Biochemist: The starting design is a 67-residue minibinder: SRYEDKFNLAKLRQKLVMYYRRVKTEDDLIDFVAEMIDLGDNAGLSEKSAQKFYDELFGFADDFLSR

Its target is a Knr4/Smi1-like domain-containing protein from Streptomycetaceae: MSIQRLEGAVSDLRQHRRAQPRGINWELVSQLLGTTLPSDYTELIDWYPDLIISDFIAITRPGPGREERFVDSQREELEDLRGFRDEGWTGGHEVFPTPGGLLRWGGSDEGDGFYWRTAGGTPDEWTVVVGSRNGHWADLHCGLTEYLARLLSGQAEPHGLPANIEEGGGTVDYEMDDDNR

This is the structural model for those sequences.
Amino acid sequence: MSIQRLEGAVSDLRQHRRAQPRGINWELVSQLLGTTLPSDYTELIDWYPDLIISDFIAITRPGPGREERFVDSQREELEDLRGFRDEGWTGGHEVFPTPGGLLRWGGSDEGDGFYWRTAGGTPDEWTVVVGSRNGHWADLHCGLTEYLARLLSGQAEPHGLPANIEEGGGTVDYEMDDDNR
Amino acid sequence: SRYEDKFNLAKLRQKLVMYYRRVKTEDDLIDFVAEMIDLGDNAGLSEKSAQKFYDELFGFADDFLSR
């Protein structure tokens, strides 16, 4: 999945493209996490500032030199997800690294979770799953950048988010950061 | 930053909603509130986001106690 769909949906995205990538050690992330990540996600994280989608959704990422901290945080979240799964609160989804299990990439102001369903031969085949705070779970059957493009253009099917978020036309805000966070 | 603050709040609010489902007794509520306060104190939230989180937490506690 390429980032081109998102660039088409967000007219000012290209002008915010970084001159240099963030310098994240993705090989270390992959080694520690036990998987590589989708190439559209790593391109988005490397080459663009942090995005805030519709003043609602944020996307998690490693910081350069803090890859272990990111993976530790992911492990804590996976443990929480396993607890939710054991209670029946993950819409029947398994939890990474179980095949096809959920791995979180984002969250919303109201506590919706945004995940990949980690199914397929490579991470580029993973699909977005949204778990709303109201317990609605939906697989959007597309990658992360395609999902965001559909959401921002009003082309995502209903999946449990507020109507004003799903109807499209939301803004994207940018956090320009030198990664000293 | 606004980005980190927003994501940190999002994670906590998800935990708040999910873990409240386990609260069945007043002893559960005490443990729940104590745990959520500890998580909120350590999440690096802005003052505004912390206020949102505390308001919702104590709203859940009030809801439980009014039964």

How does the binder sit?

Structural biologist: All structures and binding changes here come from computer prediction, not the lab. The binder lays its first helix across the target. At one end, Y3 and F7 rest around target A58, and K6 pairs with target D55 and D109. Midway, A10 faces target G107 and S108. At the far end, M18, Y19, R21 and R22 cover the target's aromatic F84 and W89.

Biochemist: With that as the baseline, do Q14N and I30R push affinity up or down?

Structural biologist: Down, by prediction. Binder Q14 hydrogen-bonds to target R104 and Y115, whereas the shorter asparagine bonds to target S108 and D109 in a different pose. Binder position 30, in helix 2, makes no lasting contact either way, but either swap could be responsible.

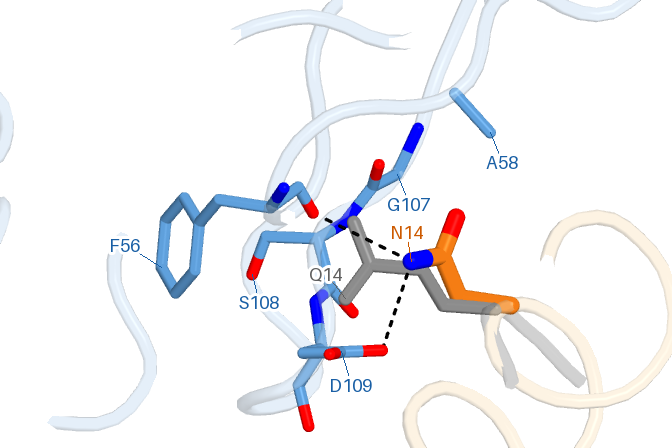
Q14N near target G107, S108 and D109, with the old binder overlaid on the new pose, the old side chain gray, the new orange and target residues blue. Each close-up shows one of several predicted models, with close polar atoms joined by dashes; some don't hold up in repeat predictions, and the text doesn't count them.

Biochemist: Rate K11I as positive, negative or null for affinity.

Structural biologist: Strongly negative, as modelled. Binder K11 forms a salt bridge with target E77, and with isoleucine the binder cannot be placed reliably. This baseline may depend on that charge pair.

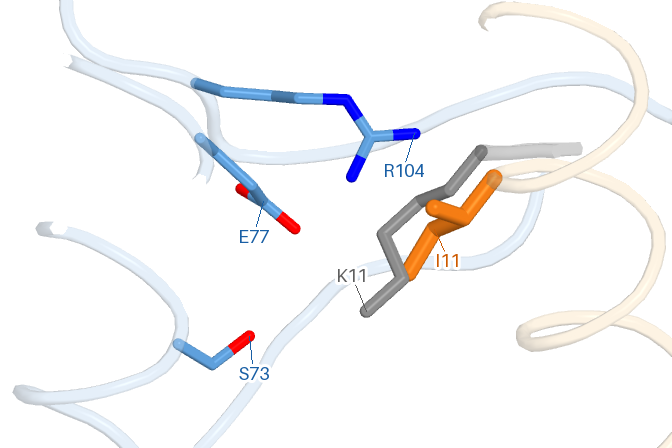
K11I beside target S73, E77 and R104.

Biochemist: How do Y3N, F7V, Q14D and E56Y alter recognition?

Structural biologist: Predicted recognition worsens sharply. Binder N3 lacks the tyrosine's contacts with target I52, A58 and I59, and V7 no longer reaches target G106 and G107. Binder D14 pairs with target R104, but Y56, in helix 3, gives up a salt bridge to target R133. Lost aromatic packing plausibly contributes.

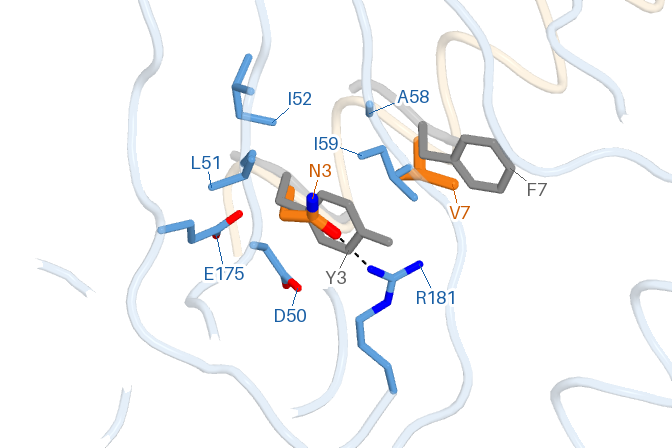
Y3N and F7V near target D50, I52, A58 and I59.

Biochemist: Do K6E and V17R give the target a stronger partner than the baseline?

Structural biologist: No, a much weaker one is predicted, with no dependable placement. Binder E6 would face the acidic target D55 and D109, while R17 replaces a valine resting against target R133. Both swaps could bring like charges together.

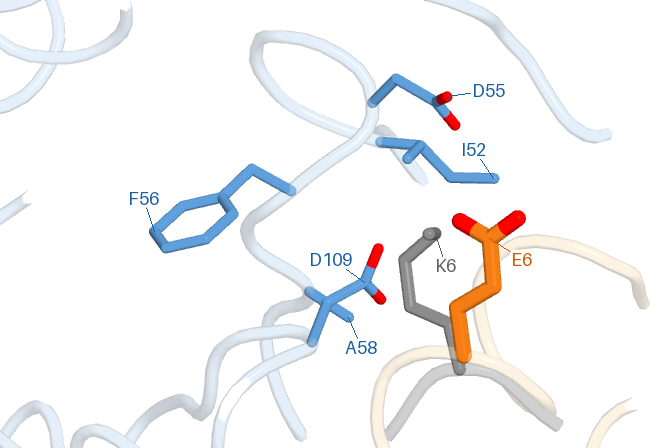
K6E overlaid on the earlier pose, near target I52, D55 and D109.

Biochemist: Is affinity up or down with M18L and F60W?

Structural biologist: Far down, as computed. Binder L18 still meets target F84 and W89, and W60 in helix 3 lies against target R133, which the phenylalanine only grazes. These contacts don't explain the drop.

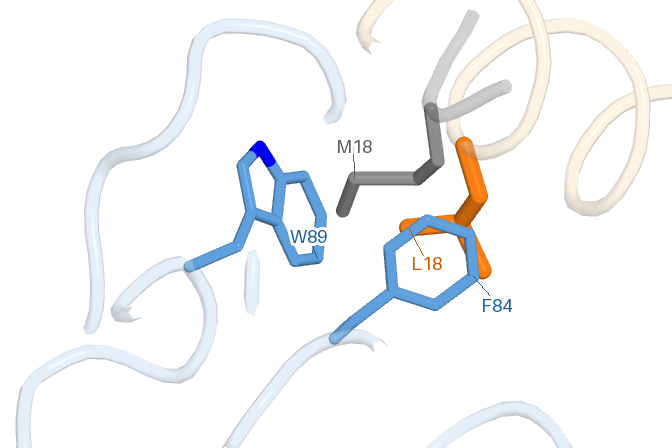
M18L beside target F84 and W89.

Biochemist: Is T25S positive, negative or null?

Structural biologist: Most likely null for predicted affinity. Neither side chain at this binder loop position keeps contact with the target. The baseline retains threonine.

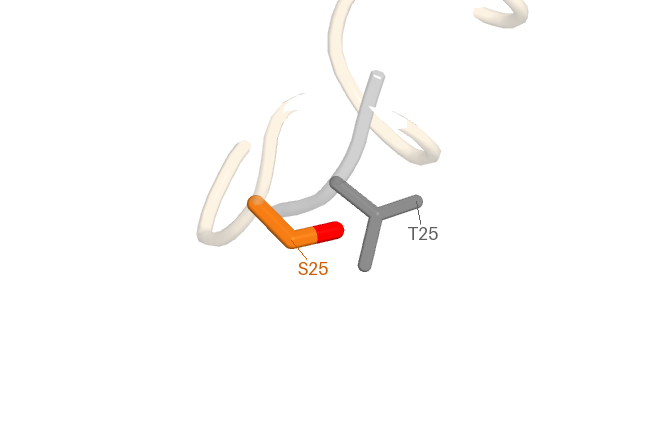
T25S, with no target residue near enough to draw.

Biochemist: What do R2K, K6T, K15N and Y19H do to recognition?

Structural biologist: It worsens greatly in the prediction. Binder T6 loses the salt bridges to target D55 and D109, and N15 loses the one to target D80. Binder K2 picks up target D55 and H19 stays against target F84, so the lost lysines are suspects, though neither is isolated.

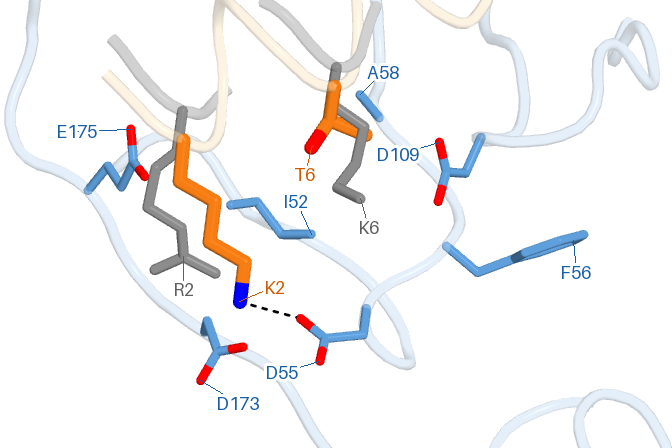
R2K and K6T near target I52, D55, D109 and D173.

Biochemist: Would E4R, Q14A, Y19V and E56Y make a stronger partner?

Structural biologist: No, a far weaker one is expected, and its position is uncertain. This step removes the binder's amide at target R104 and Y115, its ring at target F84, and its acids beside target R181 and R133. Any of these losses could matter.

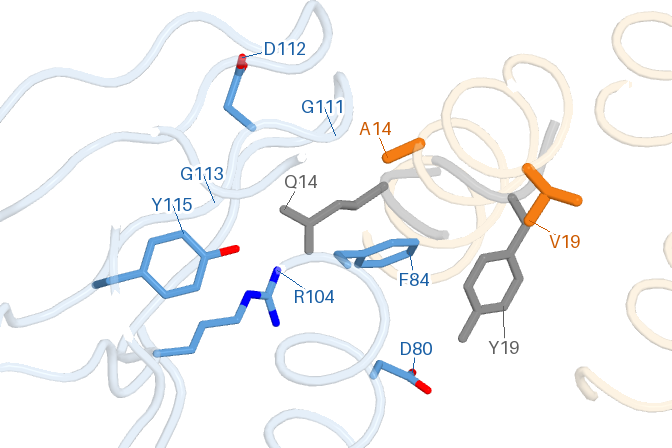
Q14A and Y19V near target F84, R104 and Y115.

Biochemist: Which way does A10L push affinity?

Structural biologist: Steeply down, by prediction, leaving no trustworthy pose. Binder A10 sits against target G107 and S108. Glycine lets a helix approach the backbone closely, so leucine is probably too bulky here.

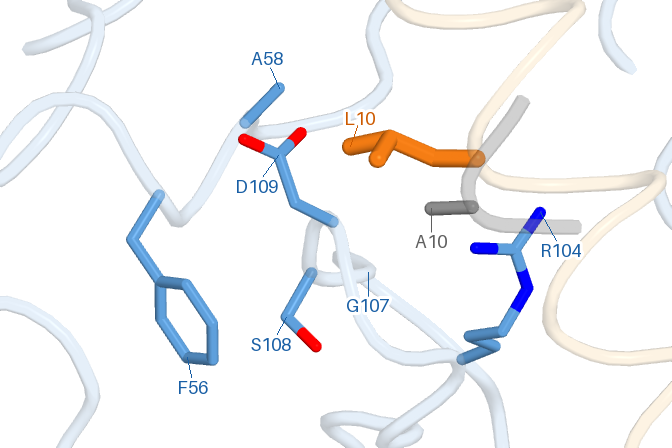
A10L facing target G107 and S108.

Biochemist: Rate F7H, Q14E, M18A and E56L for affinity.

Structural biologist: Very negative, as modelled, and no clear arrangement emerges. The binder's ring at target A58 and T60 turns polar, its amide at target R104 becomes charged, its methionine at target F84 and W89 shrinks, and its acid at target R133 disappears. The effects cannot be separated.

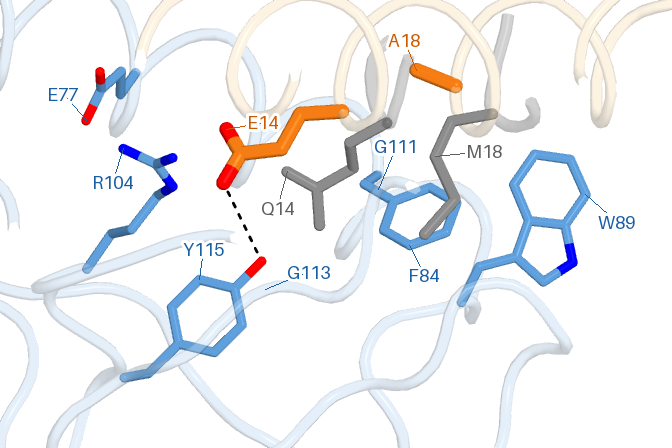
Q14E and M18A near target F84, W89, R104 and Y115.

Biochemist: How does recognition respond to Y19E and R21W?

Structural biologist: It is predicted to worsen markedly, with no settled pose. Binder Y19 and R21 lie against target F84 and W89 respectively. Glutamate may be repelled by target D80, and a rigid tryptophan may not fit where a flexible arginine does.

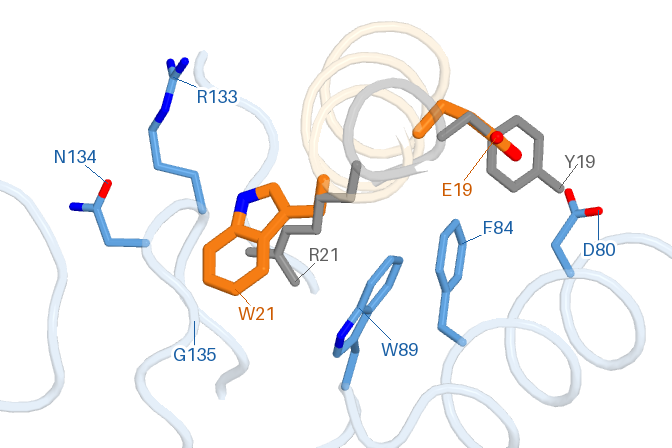
Y19E and R21W near target D80, F84 and W89.

Biochemist: Does the target get a stronger partner from R13M and Q14N?

Structural biologist: Yes, a stronger one by prediction, and both swaps enter the baseline. Binder M13 keeps the packing against target D109 and E110, shedding a backbone hydrogen bond but also a positive charge near target R133. Binder N14 trades target R104 and Y115 for a bond to the target's G111 backbone. Since Q14N fares worse alongside I30R, relief of repulsion is an attractive explanation, though unproven.

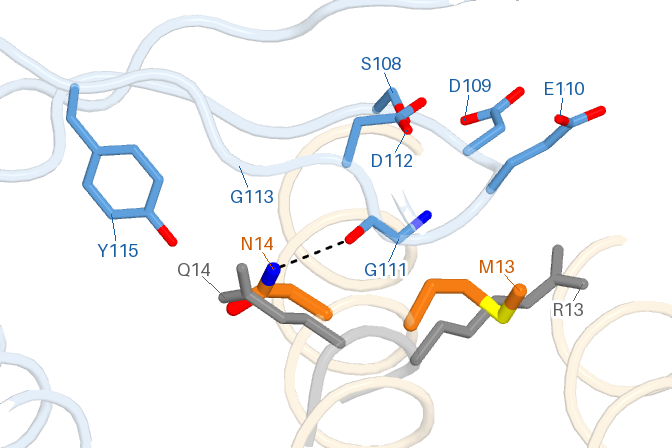
R13M and Q14N along target D109, E110 and G111.

Biochemist: From there, do K6F, L12V, Y20R and R21Q move affinity up or down?

Structural biologist: Up, as computed, so all four carry forward. Binder F6 exchanges salt bridges for broad packing across target I52, D55, F56, I57, A58 and D109, a partly hydrophobic patch that should suit a ring. Binder R20 takes over from R21 in bonding to the target's R133 backbone, despite the like charge. Binder Q21 stays against target W89, and V12 makes no steady contact. No single swap can claim the gain.

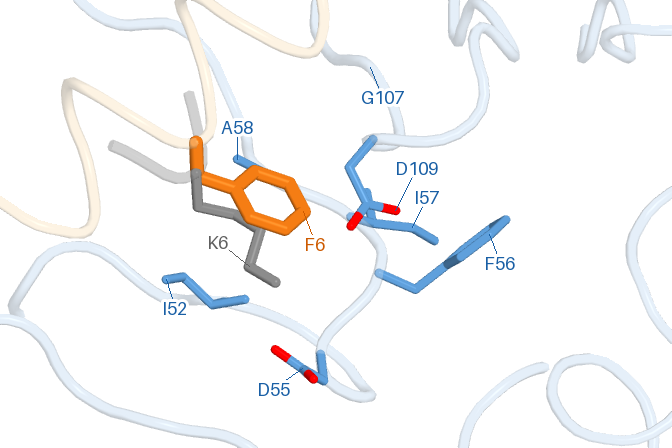
K6F among target I52, F56, I57 and A58.

Biochemist: Positive, negative or null for A10F, V17A, R20Q and R22Y?

Structural biologist: Heavily negative for predicted affinity. Binder F10 touches more of the target, including R104 and G113, yet may wedge the helix outward. Binder A17 loses target G111, Q20 loses the bond to target R133, and Y22 remains on target W89. Crowding would fit the A10L result, though the other swaps may contribute.

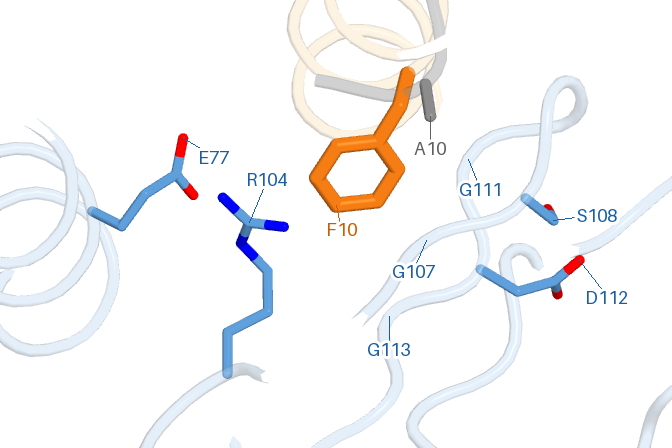
A10F near target R104, G107, S108 and G113.

Biochemist: How do S1R and K52E affect recognition?

Structural biologist: Modelled recognition is about unchanged, and the baseline stands. The binder's first residue only brushes target E175 either way. In helix 3, E52 loses a salt bridge to target E110 and sits near the acidic target D109. A new bridge between binder E4 and target R181 might compensate.

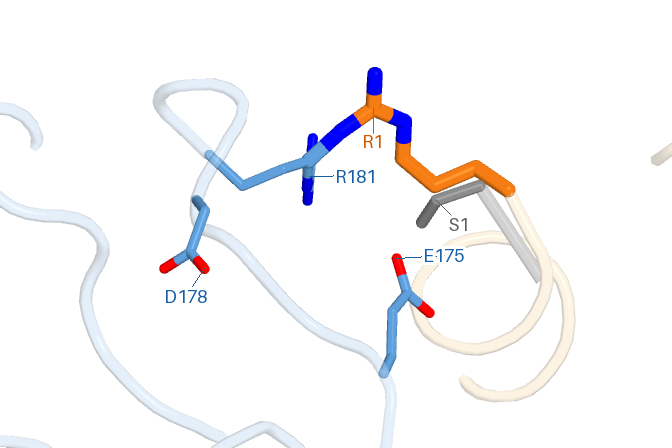
S1R near target E175, D178 and R181.

Biochemist: Could you check whether F7L makes a stronger partner?

Structural biologist: Yes, a stronger one is predicted, and it becomes the baseline. Leucine keeps the ring's contacts with target A58 and T60. Target S108 now meets binder F6 instead of A10, and binder N14 leaves target R104. A smaller hydrophobe may let the helix settle, but the contacts offer no clear cause.

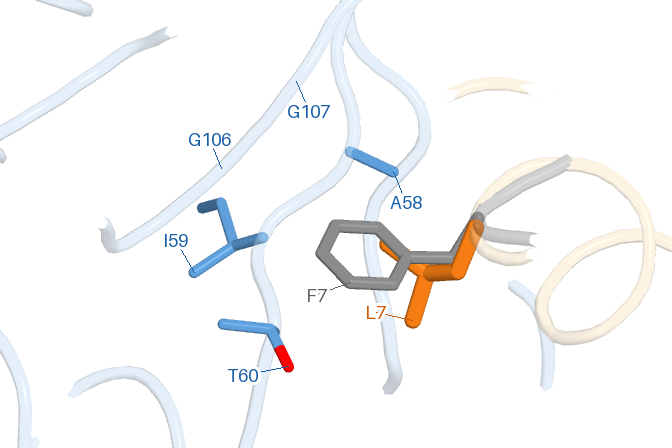
F7L beside target A58 and T60.

Biochemist: Does K11Y send affinity up or down?

Structural biologist: Neither direction, the prediction suggests, so lysine stays. In this baseline, binder K11 only skims target E77 and R104, as does tyrosine, and with the swap binder K15 pairs with target E77. Unlike K11I earlier, this step has no steady salt bridge to break, which may explain the tolerance.

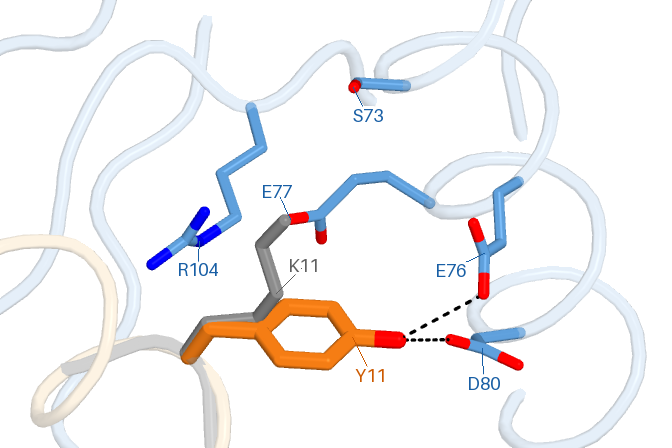
K11Y near target E76, E77, D80 and R104.

Biochemist: Which design comes out best overall?

Structural biologist: The one carrying K6F, F7L, L12V, R13M, Q14N, Y20R and R21Q. Its modelled interface is confident, and its predicted binding is far better than the starting design's. Its sequence is: SRYEDFLNLAKVMNKLVMYRQRVKTEDDLIDFVAEMIDLGDNAGLSEKSAQKFYDELFGFADDFLSR

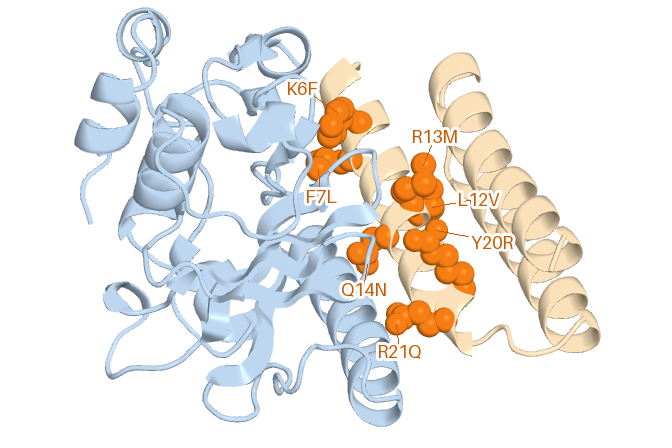
The final complex, with the target pale blue, the binder pale orange and side chains that differ from the start as orange spheres.

Biochemist: So what does this target want from a binder?

Structural biologist: The predictions favor a closely fitted helix with hydrophobic contacts at both ends. At one end, that means aromatics at binder positions 3 and 6 and leucine at 7, covering the target around I52, A58 and T60. At the other, they favor keeping binder M18 and Y19 on the patch formed by target F84 and W89. In between, they favor a small alanine at binder position 10, and uncharged M13 together with hydrogen-bonding N14 at target G111.

Around this core, binder R2, K15 and K52 pair with target acids, while binder R20 and E56 engage target R133, although the K52 pair appears dispensable. The predictions argue against bulk at binder position 10 and, less directly because those swaps come in groups, against shrinking Y3 or Y19 or placing acids near target D55, D80 or the patch around target I52.